Student: The target is CheC-like protein domain-containing protein: MVELENLESLKKMGDNSASMVMESLSEMLCMDVEMDVSAVHVDTIKSIPDILKLTGDMIVGAYVGFSGKLSGTVLTILSIESAREMADIMLAGMDEDDPQDYLTEMQESAILEIGNILTSPFIDVMADALSLELTQSPPAIACDTLSALISQSMDGASESDLAIVFNSALHVVDQNINCNILMLPDPDNVEAMINDIGSLNRTPEDS

The starting minibinder is: GSITDEEKEELKEIVKPRLEYLLENFSPEEASFGTELAKKAIATDDNEKFLKYYDKFKKVYARLLRRQ

Computed backbone of the complex, before any changes:
């Protein structure tokens, strides 16, 4: 059961994260970035691709794990075309290689860096709001369906598990570049976040 | 802006130890964009290309240091 007060707290946390993500990406790209959607969804892991209208699509995903009293994954999602274009902006058009796969090696490196940068705002906002210390993993990148990427990034999760999804949809102004940044707490953390976010409190042993 | 050849070579000498720092202190996946930018900046003789790689490298390097 989800209580309205907890949803409002989760929404505020998501909105603060989205604002910091937008600022970070804009600074990195030296371009204006606008947030189209900032939303919190609670449903099964299986339903996430349908919620985002990405079922069956091949996408580029950069994913970073975080851990501590709260654990989960931040997943940066781009269409293949958006990934190429965003990476090319990062490279200032200097990449001379042709892709041997969906991206060149330099383009992959750029998207990995984007994933790193966009994870920090979610970590910082959650750490501050919950008075927790969190660390993040090195990033990974893959091109697959969203279902496959979630399965790869959320070790031990079942499709029937309940998920909280913080979704930030943004675009680069005056470009046809769109992305979603998802934060997905591990299933073990979801019940506490939905029912009693304060139970994740600041003492190491009682969270 | 633009730089002279002498300024470019001076900045390369700043980039080299930073590249070594990244290689020693970060995983390849974490630092790959930074290390590739550094390698390209060091390798090029073109001043305009150097400035583009260097400007991006500075931002990436600073961000990686903040994560430590």
């Amino acid at each position: 059961m989800v209580e309205l007060e907890n949803l409002e707290s989760l929404k505020k946390m998501g909105d603060n994260s989205a604002s910091m993500v937008m600022e970070s990406l804009s600074e990195m790209l030296c371009m204006d970035v606008e947030m189209d959607v900032s939303a919190v969804h609670v449903d099964t892991i299986k339903s996430i691709p349908d919620i985002l209208k990405l079922t069956g699509d091949m996408i580029v995903g950069a994913y970073v794990g975080f851990s501590g009293k709260l654990s989960g994954t931040v997943l940066t999602i781009l269409s293949i075309e958006s990934a190429r274009e965003m990476a090319d902006i990062m490279l200032a058009g200097m990449d001379e290689d042709d892709p041997q796969d969906y991206l060149t090696e330099m383009q992959e490196s750029a998207i990995l860096e984007i994933g790193n940068i966009l994870t920090s705002p979610f970590i910082d906002v959650m750490a501050d709001a919950l008075s927790l210390e969190l660390t993040q993993s090195p990033p990974a990148i893959a091109c697959d369906t969203l279902s496959a990427l979630i399965s790869q990034s959320m070790d031990g999760a079942s499709e029937s598990d309940l998920a909280i999804v913080f979704n930030s949809a943004l675009h680069v102004v005056d470009q046809n570049i769109n992305c979603n940044i998802l934060m997905l707490p591990d299933p073990d953390n979801v019940e506490a976040m939905i029912n009693d976010i304060g139970s994740l409190n600041r003492t190491p042993e009682d969270s | 802006g633009s730089i002279t050849d002498e300024e470019k070579e001076e900045l390369k000498e700043i980039v080299k130890p930073r590249l070594e720092y990244l290689l020693e202190n970060f995983s390849p996946e974490e630092a790959s964009f930074g290390t590739e930018l550094a390698k390209k900046a060091i390798a090029t003789d073109d001043n305009e290309k150097f400035l583009k790689y260097y400007d991006k490298f500075k931002k990436v390097y600073a961000r990686l240091l903040r994560r430590q």

Tutor: All structures and effects on binding here are computed, judged from a predicted interface rather than measured.

Student: What does Ser32Glu do in the binder's second helix?

Tutor: The modelled interaction gets weaker. Ser32 donates or accepts a hydrogen bond with the target's Ser109, and the larger, charged glutamate may not fit there. The variant has no reliable pose to check that against.

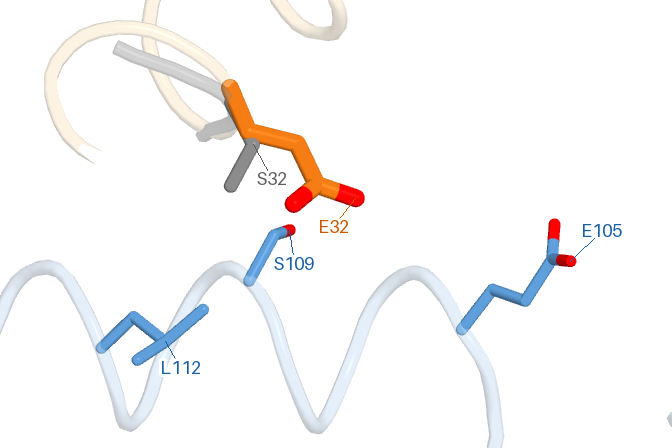
Ser32Glu near the target's Glu105, Ser109 and Leu112, with the old side chain gray, the new one orange and target residues blue. Only one of the repeated predictions is pictured each time, with dashes for its possible hydrogen bonds; the text follows the consensus of the predictions, so the two can differ.

Student: And its neighbor, with Phe33Met?

Tutor: That weakens the modelled interaction. The ring lies against the target's Met90, Leu91, Met106, Ser109, Ala110 and Glu113. Flexible methionine may fill this largely nonpolar site less well, but its placement is uncertain.

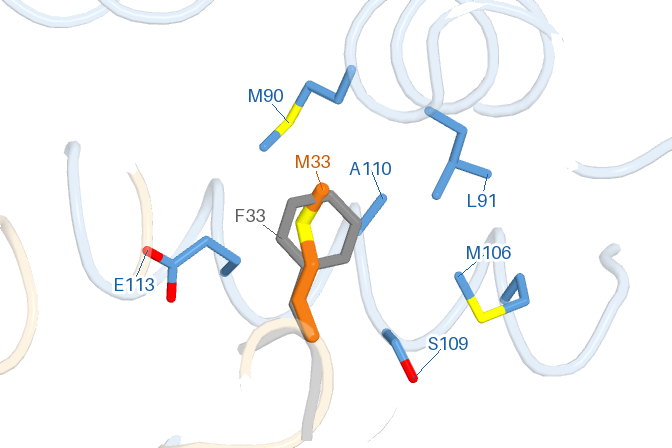
Phe33Met with the target's Met90, Leu91, Met106, Ser109, Ala110 and Glu113.

Student: What about Glu30Asn, in the same helix?

Tutor: The modelled interaction is weaker, so the starting design remains the current lead. Glu30 only grazes the target's Glu113, Asn116, Pro138 and Pro139, and the variant cannot be docked with confidence, leaving the cause unclear.

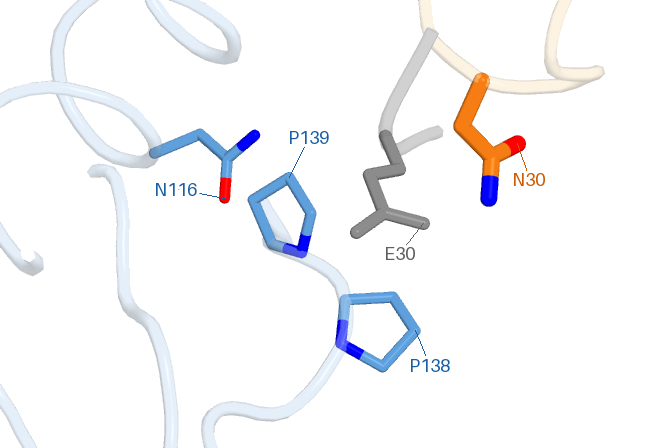
Glu30Asn near the target's Asn116, Pro138 and Pro139.

Student: How does Lys56Met/Arg63Tyr fare, in the third helix?

Tutor: The modelled interaction gets much stronger, and this becomes the current lead. Met56 rests on the target's Met90 as lysine did, but without a charge. Arg63 had a salt bridge to the target's Glu113 and touched Ile117. Tyr63 gives up the bridge, keeps Ile117, and adds packing on Met28 and a hydrogen bond to the Asn116 backbone. Both plausibly suit this greasy surface, though this variant cannot divide the credit.

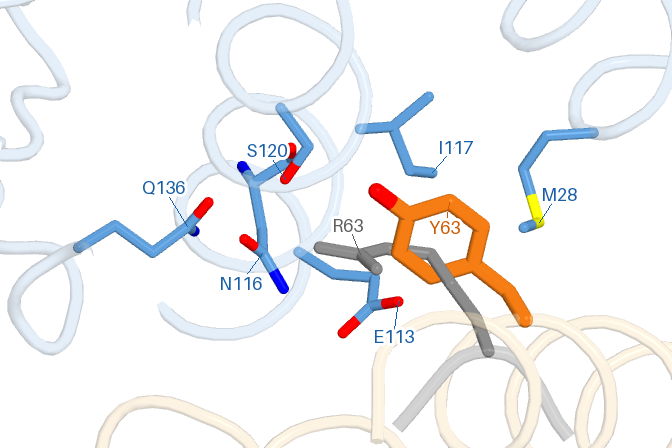
Arg63Tyr with the target's Met28, Glu113, Asn116, Ile117, Ser120 and Gln136.

Student: Does Lys59Arg matter, given that it keeps the charge?

Tutor: It strengthens the modelled interaction and joins the current lead. Lys59, in the third helix, hardly reaches the target. Arginine lies against the target's Met28 and Cys30 and hydrogen-bonds to the Met28 backbone, probably helped by its longer reach and broad, donor-rich tip.

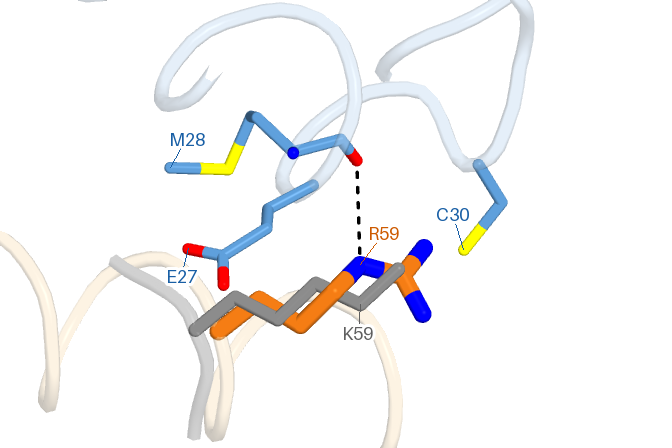
Lys59Arg beside the target's Glu27, Met28 and Cys30.

Student: What happens with Glu36Ile, in the second helix?

Tutor: The modelled interaction becomes much weaker. Glu36 touches the target's Met106, and isoleucine adds Glu105. However, the binder loses contacts from Glu29 to Pro139 and from Leu37 to Met106, along with Ser32's hydrogen bond. Branching close to the backbone may shift how this helix sits.

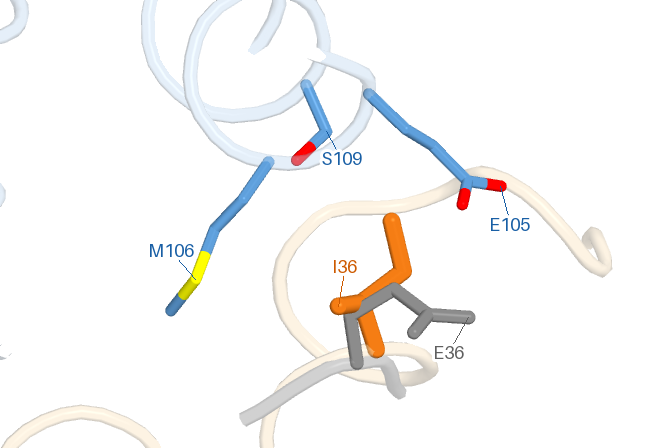
Glu36Ile near the target's Glu105, Met106 and Ser109.

Student: And Glu29Leu, in the loop before that helix?

Tutor: There is a large weakening of the modelled interaction. Glutamate spans the target's Pro138 and Pro139, whereas leucine touches only Pro138. Reach may matter more than hydrophobicity here, although one lost contact hardly explains so large a drop.

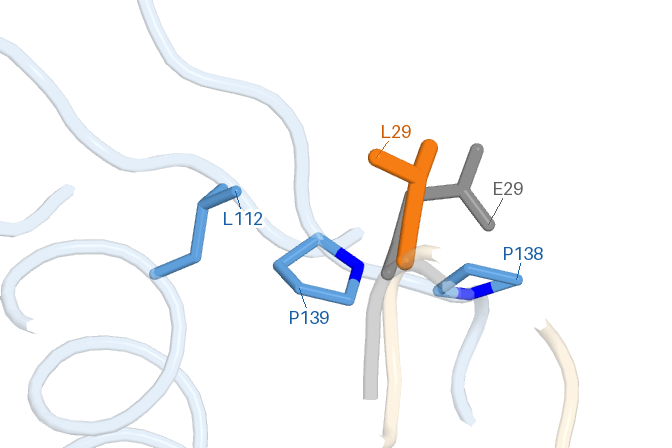
Glu29Leu with the target's Leu112, Pro138 and Pro139.

Student: Suppose we reverse one earlier change with Met56Lys?

Tutor: The modelled interaction gets far weaker. Lysine still meets the target's Met90, but the binder's Arg59 loses its hydrogen bond to Met28, and its Val60 leaves Glu113. This isolates Met56 as important in the current lead, probably because a charge is costly against nonpolar surface. Tyr63's own share remains unknown.

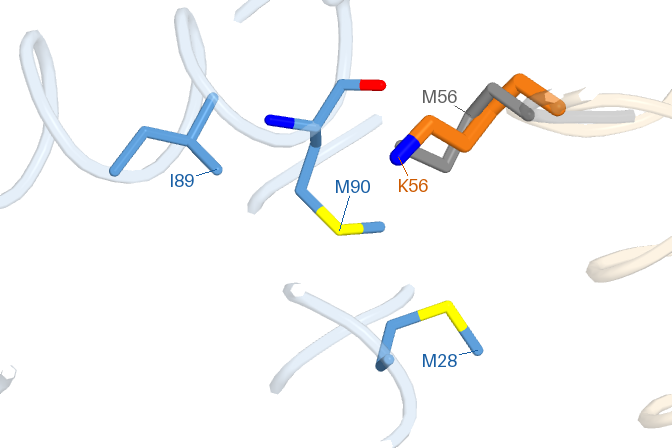
Met56Lys near the target's Met28, Ile89 and Met90.

Student: What does Tyr53Phe do, earlier in the third helix?

Tutor: Removing the hydroxyl leaves the modelled interaction weaker. Either ring rests on the target's Met94, though the binder's Leu37 now loses Met106. No hydrogen bond from the tyrosine to the target is seen, so the effect may be indirect.

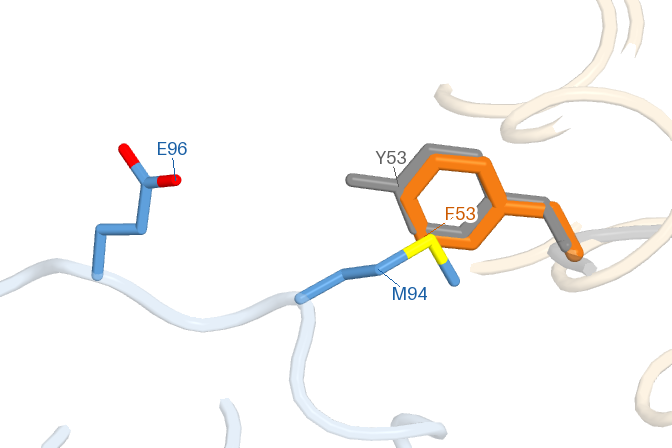
Tyr53Phe beside the target's Met94 and Glu96.

Student: How about Val60Ile, further along?

Tutor: It makes the modelled interaction weaker. Both side chains touch the target's Met28 and Glu113, so the extra carbon finds no new partner. The binder's Lys49 gains a salt bridge to Glu96, but its Glu29 and Leu37 lose contacts, suggesting that the added bulk nudges the binder aside.

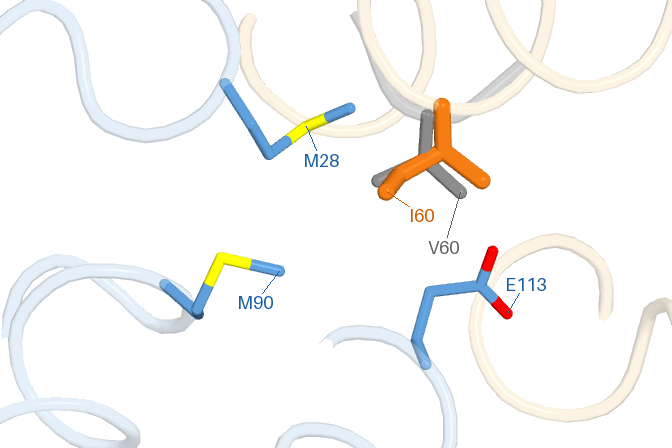
Val60Ile with the target's Met28, Met90 and Glu113.

Student: What comes of Phe33Ile?

Tutor: The modelled interaction is about unchanged, and the current lead stays. Of the ring's target partners, isoleucine keeps only Ser109 and Ala110, and Ser32's hydrogen bond disappears. Meanwhile the binder's Glu36, Leu37 and Lys40 settle against the target's Met94, which may compensate. So an aromatic ring does not seem essential, despite methionine's result in the starting design.

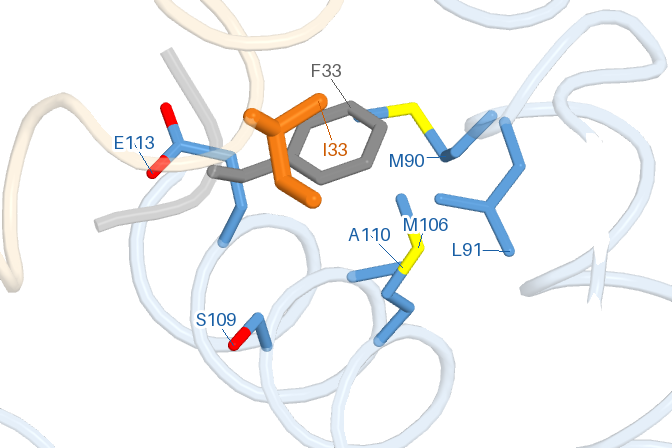
Phe33Ile among the target's Met90, Leu91, Met106, Ser109, Ala110 and Glu113.

Student: And Glu30Phe/Met56Val together?

Tutor: The pair gives a weaker modelled interaction. In the current lead, Glu30 touches the target's Pro139, and phenylalanine adds Asn116 and Pro138. Val56, shorter than methionine, still meets Met90. Yet the binder loses Ser32's hydrogen bond and contacts from Glu29 and Val60. Either change could be responsible.

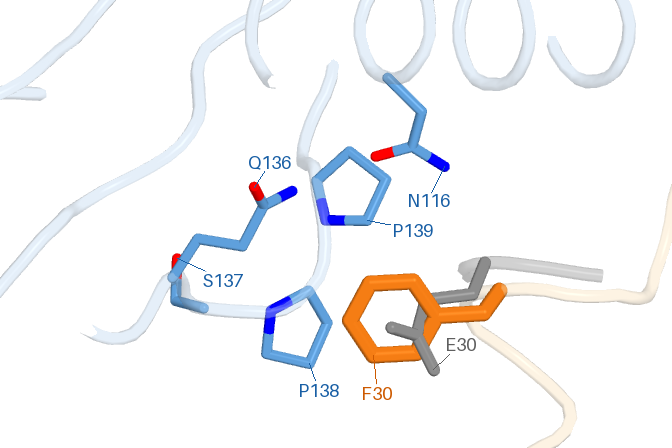
Glu30Phe near the target's Asn116, Gln136, Ser137, Pro138 and Pro139.

Student: What does Ser27Met do in the loop?

Tutor: The modelled interaction weakens sharply. Serine sits against the target's Pro138, while methionine finds no lasting partner. The binder's Glu29 also loses Pro139, and its Ser32 loses the bond to Ser109. A small residue may be needed to let this loop lie close.

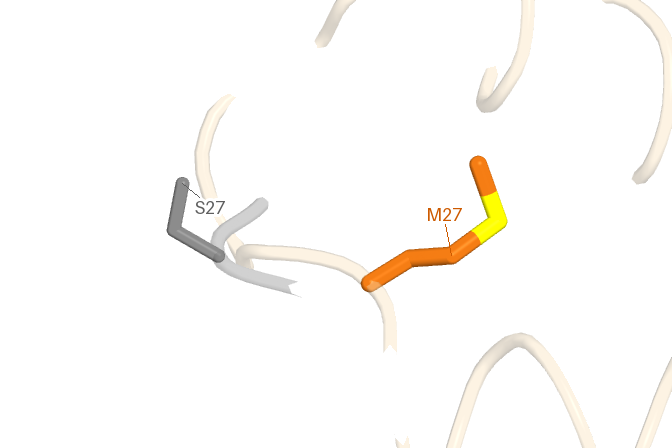
Ser27Met, with the old binder laid onto the new pose and no target residue near enough to draw.

Student: What about Glu36Leu?

Tutor: The modelled interaction gets stronger, and the change enters the current lead. Like isoleucine, leucine keeps the target's Met106 and adds Glu105, but Ser32's hydrogen bond and Glu29's contacts survive. The binder's Lys52 also trades its packing on Ala92 and Met94 for a hydrogen bond to the Gly93 backbone. Since isoleucine removes the charge too, shape probably decides: leucine branches further out and sits more easily in a helix.

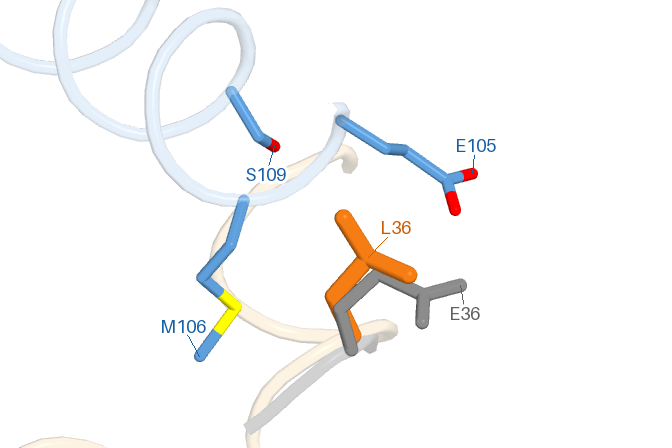
Glu36Leu beside the target's Glu105, Met106 and Ser109.

Student: And Arg67Met, near the binder's C-terminus?

Tutor: That leaves the modelled interaction much weaker. Arginine forms a salt bridge with the target's Asp124 and a hydrogen bond with Gln136. Methionine replaces neither and only brushes Asp124. The binder's Ser27 and Glu29 also leave the target's prolines, so Arg67 may help anchor the whole pose.

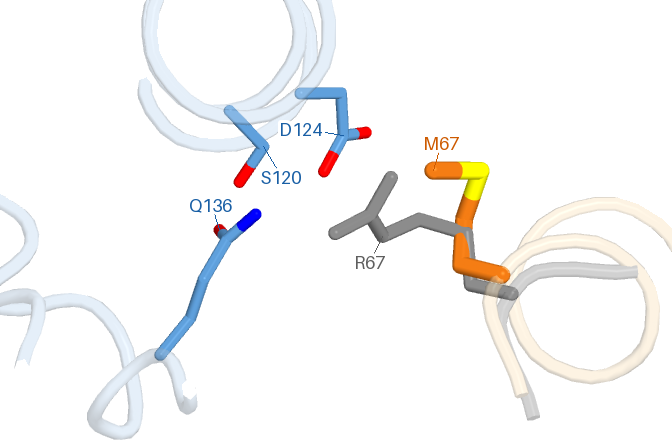
Arg67Met with the target's Ser120, Asp124 and Gln136.

Student: Which design is best overall?

Tutor: The one carrying Glu36Leu/Lys56Met/Lys59Arg/Arg63Tyr, whose modelled interaction is much stronger than at the start, with a confidently predicted interface.

Its sequence is: GSITDEEKEELKEIVKPRLEYLLENFSPEEASFGTLLAKKAIATDDNEKFLKYYDMFKRVYAYLLRRQ

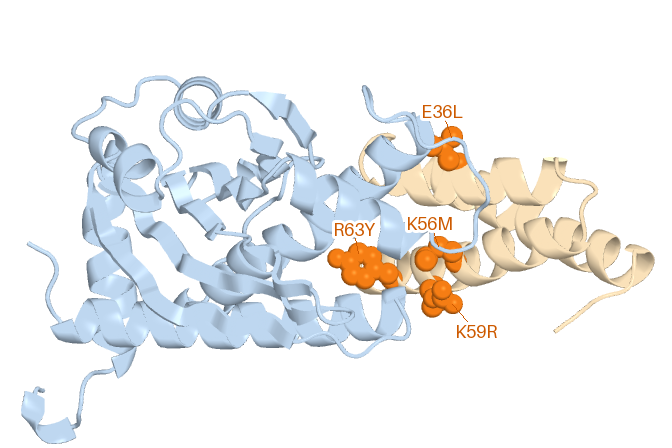
The final complex, with the target pale blue, the binder pale orange and side chains that differ from the start as orange spheres.

Student: So what does this target want from a binder?

Tutor: The predictions favor nonpolar cover for the target's Met28, Met90, Met94 and Met106. On the binder, that means methionine at 56, leucine at 36, valine at 60, tyrosine at 53 and phenylalanine at 33, where isoleucine is tolerated. Tyr63 extends this cover to the target's Ile117, though its separate value is untested.

Around that patch, they favor arginines at binder positions 59 and 67, reaching the target's Met28 backbone and Asp124 respectively. They also favor keeping Ser32 against the target's Ser109, and Ser27, Glu29 and Glu30 by its prolines.

They disfavor lysine at 56, isoleucine at 36 or 60, larger replacements for the two serines, and swapping Glu29 or Arg67 for a nonpolar side chain. Added hydrophobicity appears to help only where its shape preserves the surrounding contacts.